The chemical problem at this site is how to cover a surface crowded with carboxylates, which are costly to take out of water unless they find new partners. The target is a YbaB/EbfC DNA-binding family protein from Halobacteriales, and the site combines acidic helices with a loop whose backbone is open to hydrogen bonding.

Target sequence: MHGNTPHAGPEDGPVELEPEERRALRSDLAAVTNEARALLPDGYLVGGEIVEGTDGPAGTVAVRPPVGAVVSVDLSGEATTAELARHLAAAAALETKRNSGTVDQRAR

Starting antibody Fv: VH: QVQLVESGGGVVQPGRSLRLSCAASGFTFSEVNMHWVRQAPGKGLEWVAVIKYDEDNKYYADSVKGRFTISRDNSKNTLYLQMNSLRAEDTAVYYCARQSLLLRGGRTLFSIWGQGTMVTVSS VL: DIQMTQSPSTLSASVGDRVTITCRASQSISSYLAWYQQKPGKAPKLLIYKASKLYSGVPLRFSGSGSGTEFTLTISSLQPDDFATYYCQQDYSGATFGQGTKVEIK

Computed backbone of the complex, before any changes:
Amino acid sequence: MHGNTPHAGPEDGPVELEPEERRALRSDLAAVTNEARALLPDGYLVGGEIVEGTDGPAGTVAVRPPVGAVVSVDLSGEATTAELARHLAAAAALETKRNSGTVDQRAR
Amino acid sequence: QVQLVESGGGVVQPGRSLRLSCAASGFTFSEVNMHWVRQAPGKGLEWVAVIKYDEDNKYYADSVKGRFTISRDNSKNTLYLQMNSLRAEDTAVYYCARQSLLLRGGRTLFSIWGQGTMVTVSS
Amino acid sequence: DIQMTQSPSTLSASVGDRVTITCRASQSISSYLAWYQQKPGKAPKLLIYKASKLYSGVPLRFSGSGSGTEFTLTISSLQPDDFATYYCQQDYSGATFGQGTKVEIK
């Protein structure tokens, strides 16, 4: 994961984000991250970052569930941060449920 | 489904006031900036005003500054335009428009529009 | 203030024609330009953003190009649904629309 630095100037990488646009993107990433954390119980790790997307740098937020694979969402399209957080939290909870079905039954 | 529905248009005399409303549904209204854009009969599009989702940051075109007030009620998912001291040149269809999130750096792009409400200012 | 000038004002074309509409900005706007389609009695619809990115659901016959001060919208093969008025809009600083280009049946 290469990730962009917080403010590296206009010539970093193949796609340029204006400093104001980058700041707004980080604010949106924080909102999705915080809202997803609020929707999930303890044991889920939520983090966001700027990554290289198909249309240049983009924001993505990922959740590592306690079991199962990492799930993620891109800050793209017309979805609001609340809509993205709900989708991400639902996907992460489903991932745990599908994988906990075998593990939780044995642990009990 | 995402929807914007304007209302409150009509025929008014110059110098009078009119209040437009825009009802929003199908998205999280409190997280997006909202705009008014107008179009005089047979003419092009003119941006009128924006209110940011925090309800406090408002900006206006010079042609309406001091006469029009944009506002919103996030608890009712409703955008408003109070139009005072109306002039004949304010005659237009007024569109409610949602600022697009496709350019998350706060750029003013309009992907969702209402169908508009007609305001006619004539004596 | 950034002024946007479209050309031509009116264009007559037949189904199947390649149509090109030009938009010029009074100063550089990088690639912060959008194109909208509007039919009579309807709200505008977004076609292109960031000069060349196709909005979801827009047919592939539409394309945009340009940067700096000169931009074009191209319809590779005009269809009956494409007879409409087209507006460019800069989003570099605020929002300013061009005057429009009406595409009419020849």

Numbering is sequential along each chain. Binder residues are labelled heavy or light, and all others belong to the target. Every structure and binding outcome here came from a predictive model rather than from measurement. Each step was made on the running best, and its substitutions were carried forward only if it ranked higher.

## Step 1: Heavy 100 and 104

Heavy S to K at position 100 and R to L at position 104 gave a poorer predicted binder than the start. Heavy S100 had hydrogen-bonded to E78, while heavy R104 had paired with D28 and bonded to the L75 and A79 backbone. The variant could not be placed reliably, perhaps because leucine offers none of arginine's polar interactions.

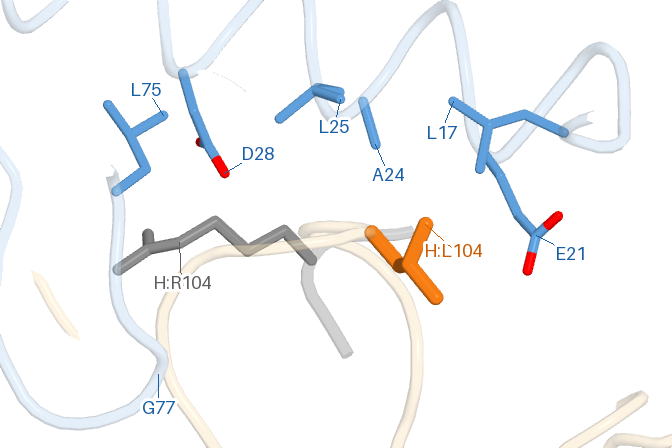
Heavy R to L at position 104 near target D28 and L75, with the old side chain gray, the new one orange and target residues blue. The close-ups each come from a single predicted structure, whose polar contacts are dashed; the text counts only contacts that most of the models share.

## Step 2: Heavy 100 and 101, light 32

Heavy S to L at position 100, heavy L to K at position 101 and light Y to H at position 32 ranked lower than the start. The original heavy residues had both engaged E78, and light Y32 had hydrogen-bonded to E21. The new contacts were uncertain, but losing the small hydroxyl beside E78 may have mattered.

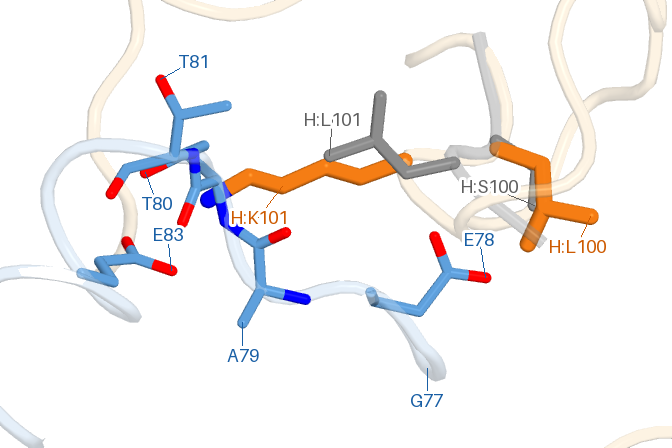
Heavy S to L at position 100 and L to K at position 101, overlaid on the earlier pose near target E78 and T80.

## Step 3: Heavy 53, 101 and 105

Heavy Y to K at position 53, L to N at position 101 and G to T at position 105 outperformed the start in silico and became the running best. In CDR-H3, heavy N101 gave up leucine's contact with T80 but added a hydrogen bond to the E78 backbone, a natural partner for an amide. Heavy T105 rested against E20 and E21, where glycine had only grazed the helix. Heavy position 53 had no stable contact before or after.

The binder shifted, bringing heavy R107 into a salt bridge with E20 and heavy T28 against E83, while light K53 lost its packing against D55. The gain could not be assigned to one substitution.

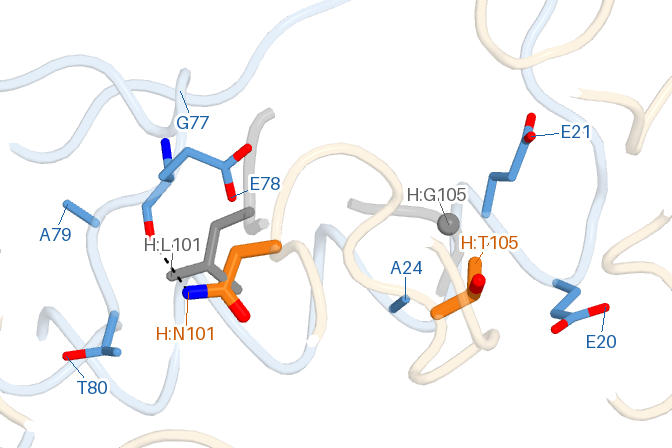
Heavy L to N at position 101 and G to T at position 105, with target E20, E21 and E78.

## Step 4: Heavy 31 and 105, light 94

With heavy E to A at position 31, heavy T to A at position 105 and light G to Q at position 94, predicted affinity was far lower than the running best's. Heavy E31 had bonded to T80 and paired with R86, which alanine cannot do, and heavy T105 had covered E20 and E21. No dependable complex emerged.

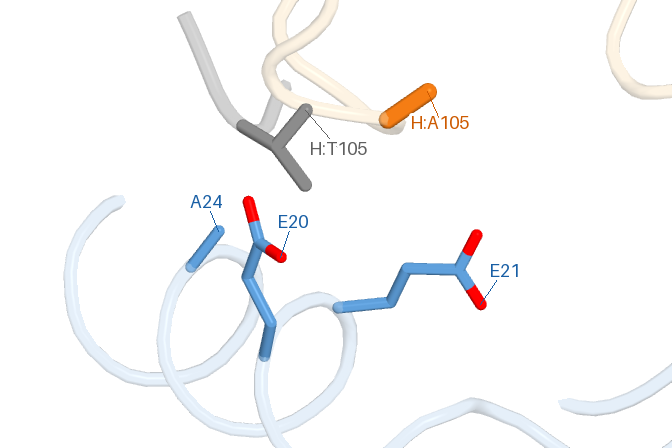
Heavy T to A at position 105, superimposed on the earlier pose beside target E20 and E21.

## Step 5: Heavy 28 and 111, light 28

Heavy T to S at position 28, heavy S to D at position 111 and light S to T at position 28 ranked far lower. Heavy T28 had hydrogen-bonded to E83 and R86, and heavy S111 to E78. The new arrangement was unresolved, though an aspartate facing E78 would plausibly be repelled.

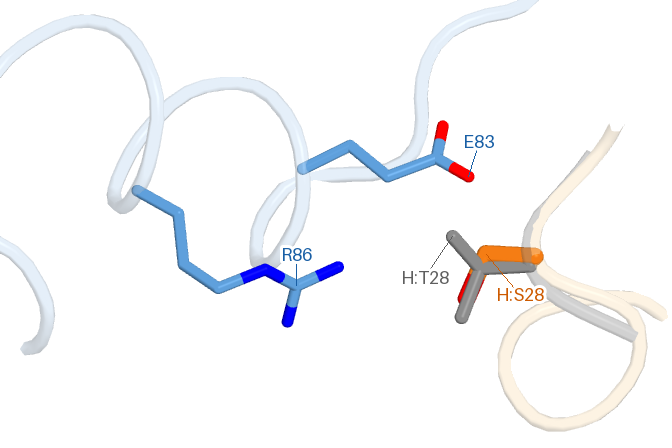
Heavy T to S at position 28, laid over the earlier pose near target E83 and R86.

## Step 6: Heavy 107, light 30 and 32

Heavy R to Y at position 107, light S to R at position 30 and light Y to K at position 32 were predicted to diminish binding. Heavy R107 had formed a salt bridge with E20, light S30 had skimmed E18, and light Y32 had bonded to E21. No binding mode was clear, and the added light-chain charges may have failed to compensate for the lost arginine.

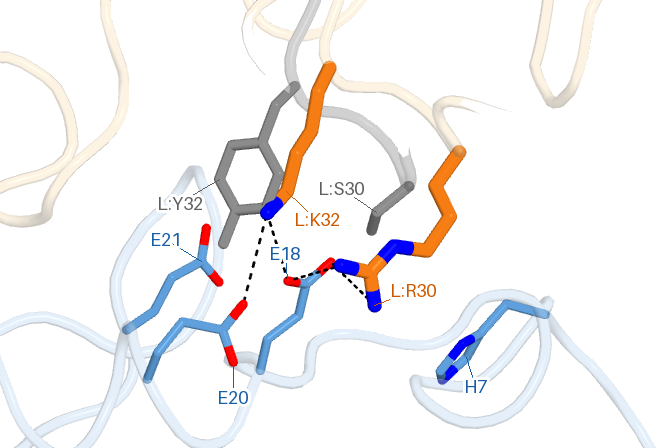
Light S to R at position 30 and Y to K at position 32, with target E18, E20 and E21.

## Step 7: Heavy 105, light 32

Heavy T to D at position 105 with light Y to H at position 32 underperformed badly in silico. Both original residues had lain against E21, and heavy T105 against E20 too. Charge repulsion from the aspartate was a likely contributor, although there was no trustworthy structure to check.

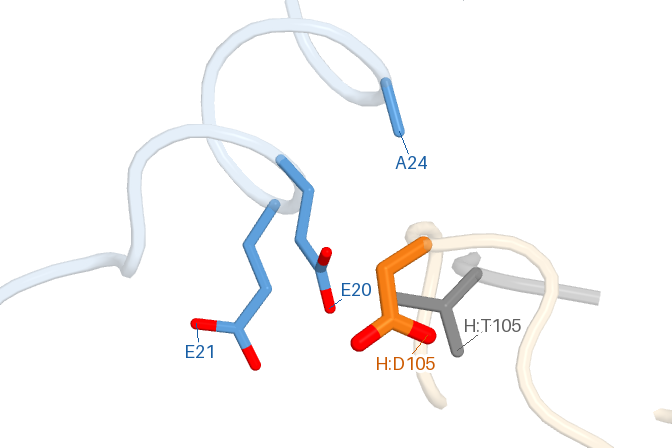
Heavy T to D at position 105 beside target E20, E21 and A24.

## Step 8: Heavy 100 and 104, light 92

Heavy S to D at position 100, heavy R to Q at position 104 and light Y to R at position 92 made a much poorer predicted binder. Its placement was uncertain. An acid replaced a hydrogen-bond partner of E78, and a neutral amide replaced the salt-bridge partner of D28, so either could have hurt.

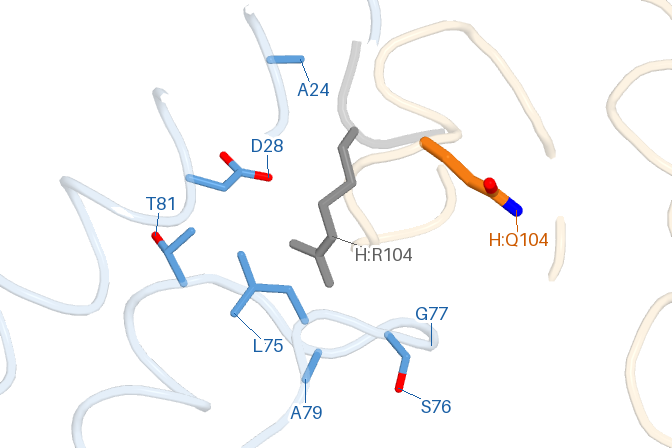
Heavy R to Q at position 104, overlaid on the earlier pose near target D28 and A79.

## Step 9: Heavy 28, light 93

Heavy T to K at position 28 and light S to F at position 93 sharply lowered predicted affinity. Heavy T28 had bonded to both E83 and R86, whereas light S93 had no lasting contact. Lysine may have fitted poorly beside the positive R86, but the variant's contacts could not be established.

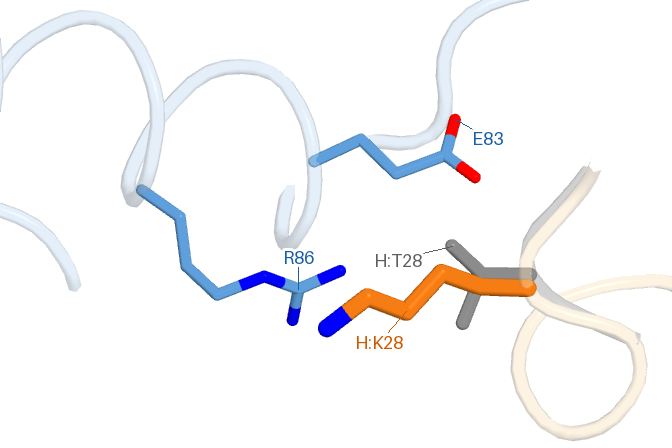
Heavy T to K at position 28, superimposed on the earlier pose with target E83 and R86.

## Step 10: Heavy 27 and 107, light 93

Heavy F to W at position 27, heavy R to T at position 107 and light S to N at position 93 ranked lower. The binder moved, and heavy T107 held no stable contact where arginine had paired with E20. That loss seemed the likeliest cause, since heavy position 27 still only brushed E83 and light position 93 remained unengaged.

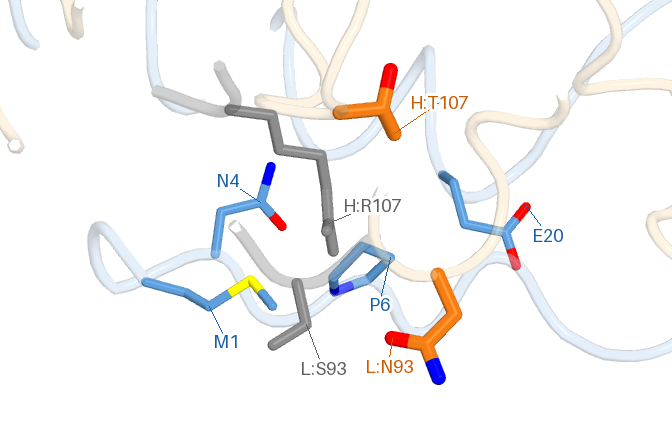
Heavy R to T at position 107 and light S to N at position 93, with target N4, P6 and E20.

## Step 11: Heavy 27 and 31, light 92

Heavy F to Q at position 27, heavy E to M at position 31 and light Y to Q at position 92 were predicted to diminish binding greatly. Only heavy E31 had been firmly engaged, and methionine could not reproduce its polar links to T80 and R86. Without a reliable complex, that explanation remained tentative.

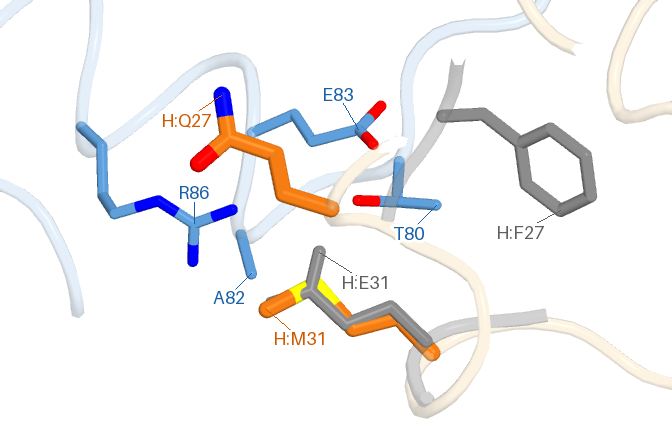
Heavy F to Q at position 27 and E to M at position 31, laid over the earlier pose near target T80, E83 and R86.

## Step 12: Heavy 31, light 32 and 91

Heavy E to D at position 31, light Y to K at position 32 and light D to Y at position 91 produced a better predicted binder, the new running best. The shorter heavy D31 kept the T80 hydrogen bond and reached the A82 backbone, but lost the R86 salt bridge and exchanged one acidic neighbour, E83, for another, E35. Light K32 replaced tyrosine's hydrogen bond to E21 with a salt bridge. Light position 91 remained without a stable contact, though removing an acid may have suited this negative surface.

As the pose adjusted, heavy N101 gained a bond to the A79 backbone, and heavy R104 engaged L75 and the S76 backbone. Heavy T105 left E20, and light K50 lost its salt bridge with E21. Light K32 had also appeared in step 6, so its accompanying substitutions evidently mattered.

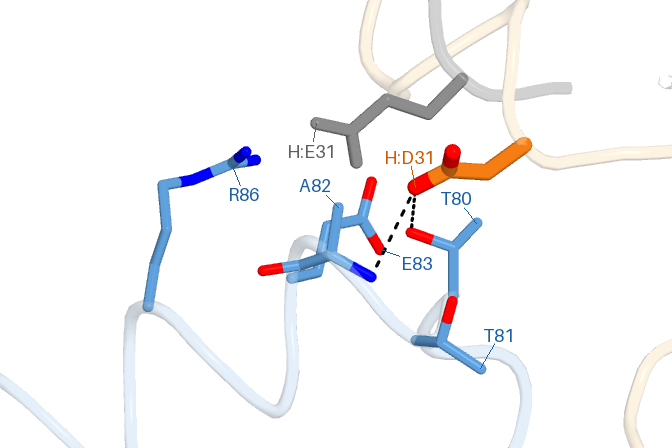
Heavy E to D at position 31 among target T80, A82, E83 and R86.

## Step 13: Light 55 and 92

Light Y to S at position 55 and Y to K at position 92 were predicted to boost binding, and both joined the running best. The tyrosines had made only glancing contact with E78 and E18, respectively. Light S55 had no steady partner, while light K92 formed a salt bridge with E18. That pairing was a plausible source of the gain, though it was not tested alone.

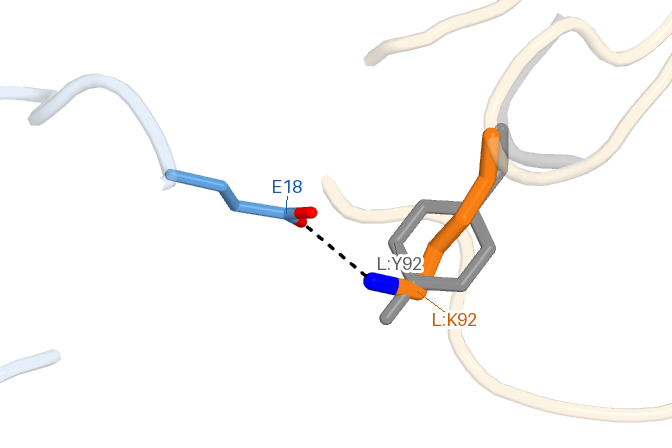
Light Y to K at position 92 beside target E18.

## Step 14: Heavy 28 and 101, light 53

Heavy T to V at position 28, heavy N to Q at position 101 and light K to Y at position 53 underperformed the running best in silico. Heavy V28 sat against A82 and E83 but lacked threonine's side-chain bond to E83. The longer heavy Q101 lost the side-chain bonds to the E78 and A79 backbone. Light Y53 traded the D55 salt bridge for a hydrogen bond and packing. New bonds from heavy D31 to T81 apparently did not make up the difference.

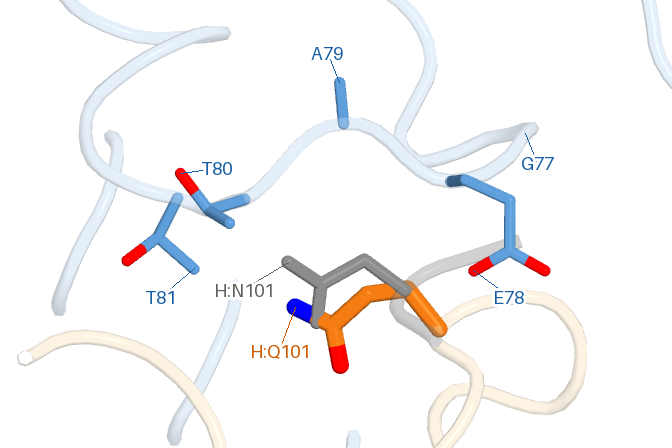
Heavy N to Q at position 101 near target E78 and A79.

## Step 15: Heavy 102, 104 and 111

Heavy L to W at position 102, R to G at position 104 and S to R at position 111 ranked far lower. Heavy L102 and heavy S111 had met E78, while heavy R104 had linked D28 to the loop backbone at S76, G77 and A79. No credible placement was found, possibly because glycine removed that link or the larger residues crowded E78.

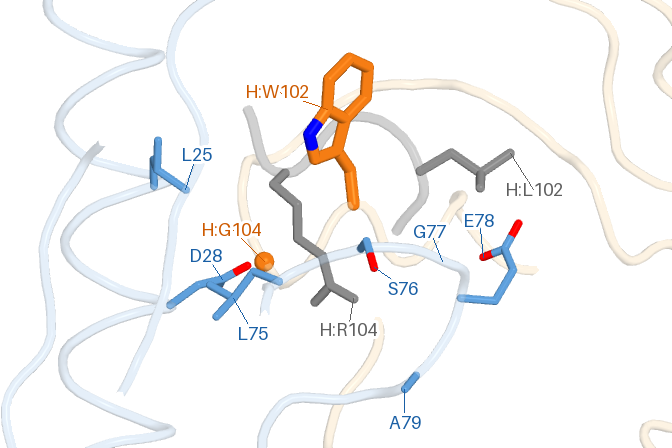
Heavy L to W at position 102 and R to G at position 104, overlaid on the earlier pose near target D28, G77 and E78.

## Step 16: Heavy 98 and 101

After heavy R to Y at position 98 and N to S at position 101, predicted affinity was much lower. Heavy R98 had held E78 by both charge and backbone, and heavy N101 had bonded to the same loop. The new geometry was undetermined, but tyrosine lacks the charge and serine may have lacked the reach.

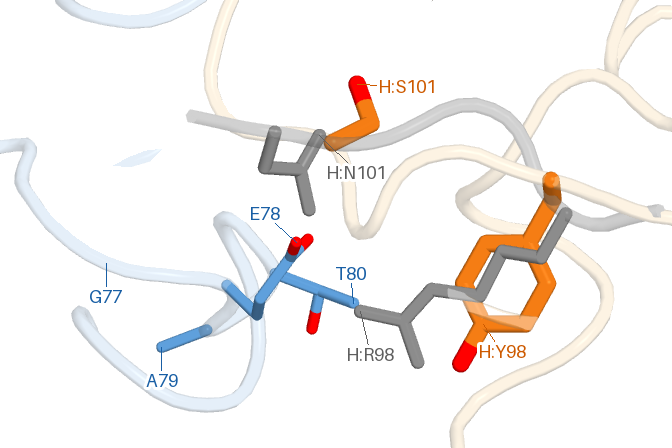
Heavy R to Y at position 98 and N to S at position 101, superimposed on the earlier pose beside target E78 and A79.

## Step 17: Heavy 105 and 107, light 32

Heavy T to L at position 105, heavy R to I at position 107 and light K to S at position 32 gave a far poorer predicted binder. Heavy R107 had by then paired with E18, E20 and E21, and light K32 with E21. Removing both charges probably left this cluster short of partners, and the variant had no well-defined pose.

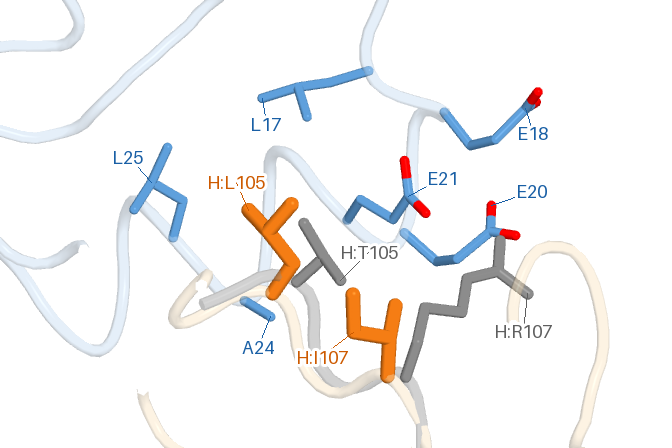
Heavy T to L at position 105 and R to I at position 107, with target E18, E20 and E21.

## Step 18: Heavy 101 and 105

Heavy N to R at position 101 and T to L at position 105 underperformed by a wide margin in silico. Heavy N101 had fitted against the E78 and A79 backbone, and heavy T105 against E21. Extra bulk may have outweighed the added positive charge, but the modelled complex was too uncertain to tell.

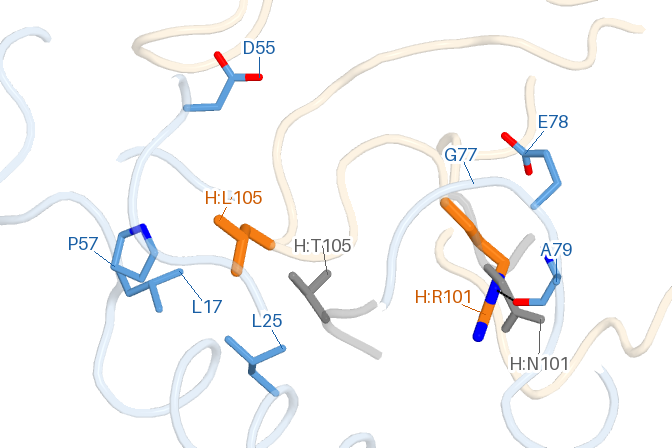
Heavy N to R at position 101 and T to L at position 105, with target L25, D55 and E78.

## The resulting design

The best design overall came from step 13 and carried the substitutions of steps 3, 12 and 13. It ranked far higher than the start, although its interface was predicted with only moderate confidence.

Final sequence: VH: QVQLVESGGGVVQPGRSLRLSCAASGFTFSDVNMHWVRQAPGKGLEWVAVIKKDEDNKYYADSVKGRFTISRDNSKNTLYLQMNSLRAEDTAVYYCARQSNLLRTGRTLFSIWGQGTMVTVSS VL: DIQMTQSPSTLSASVGDRVTITCRASQSISSKLAWYQQKPGKAPKLLIYKASKLSSGVPLRFSGSGSGTEFTLTISSLQPDDFATYYCQQYKSGATFGQGTKVEIK

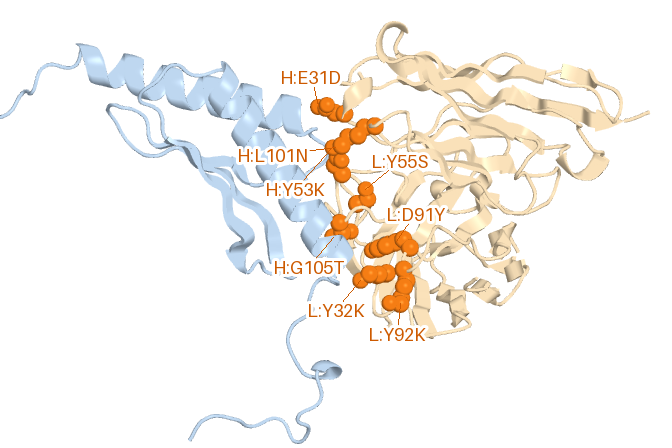
The final complex, with the target pale blue, the binder pale orange and side chains that differ from the start as orange spheres.

## What this target wants

The predictions favored positive side chains aimed at particular acids. Heavy R98 met E78, heavy R104 and eventually heavy K53 met D28, and light K53 met D55. Heavy R107, light K32 and light K92 shared the cluster of E18, E20 and E21.

Around the target loop, they favored compact hydrogen-bonding groups, namely heavy S100, heavy N101 and heavy S111, with heavy L102 supplying nonpolar contact and heavy R104 bonding to the backbone. Short polar residues also suited the edges, with heavy T28 at E83, heavy D31 at T80 and A82, and heavy T105 at E21.

They disfavored variants that removed the CDR-H3 arginines, put acids at heavy positions 100, 105 or 111, or put long side chains, even positive ones, at heavy positions 28, 100, 101 or 111. Because substitutions always came in groups, these preferences remained inferences. Overall, the predictions favored long basic side chains where a carboxylate was within reach and short polar ones where the fit was close.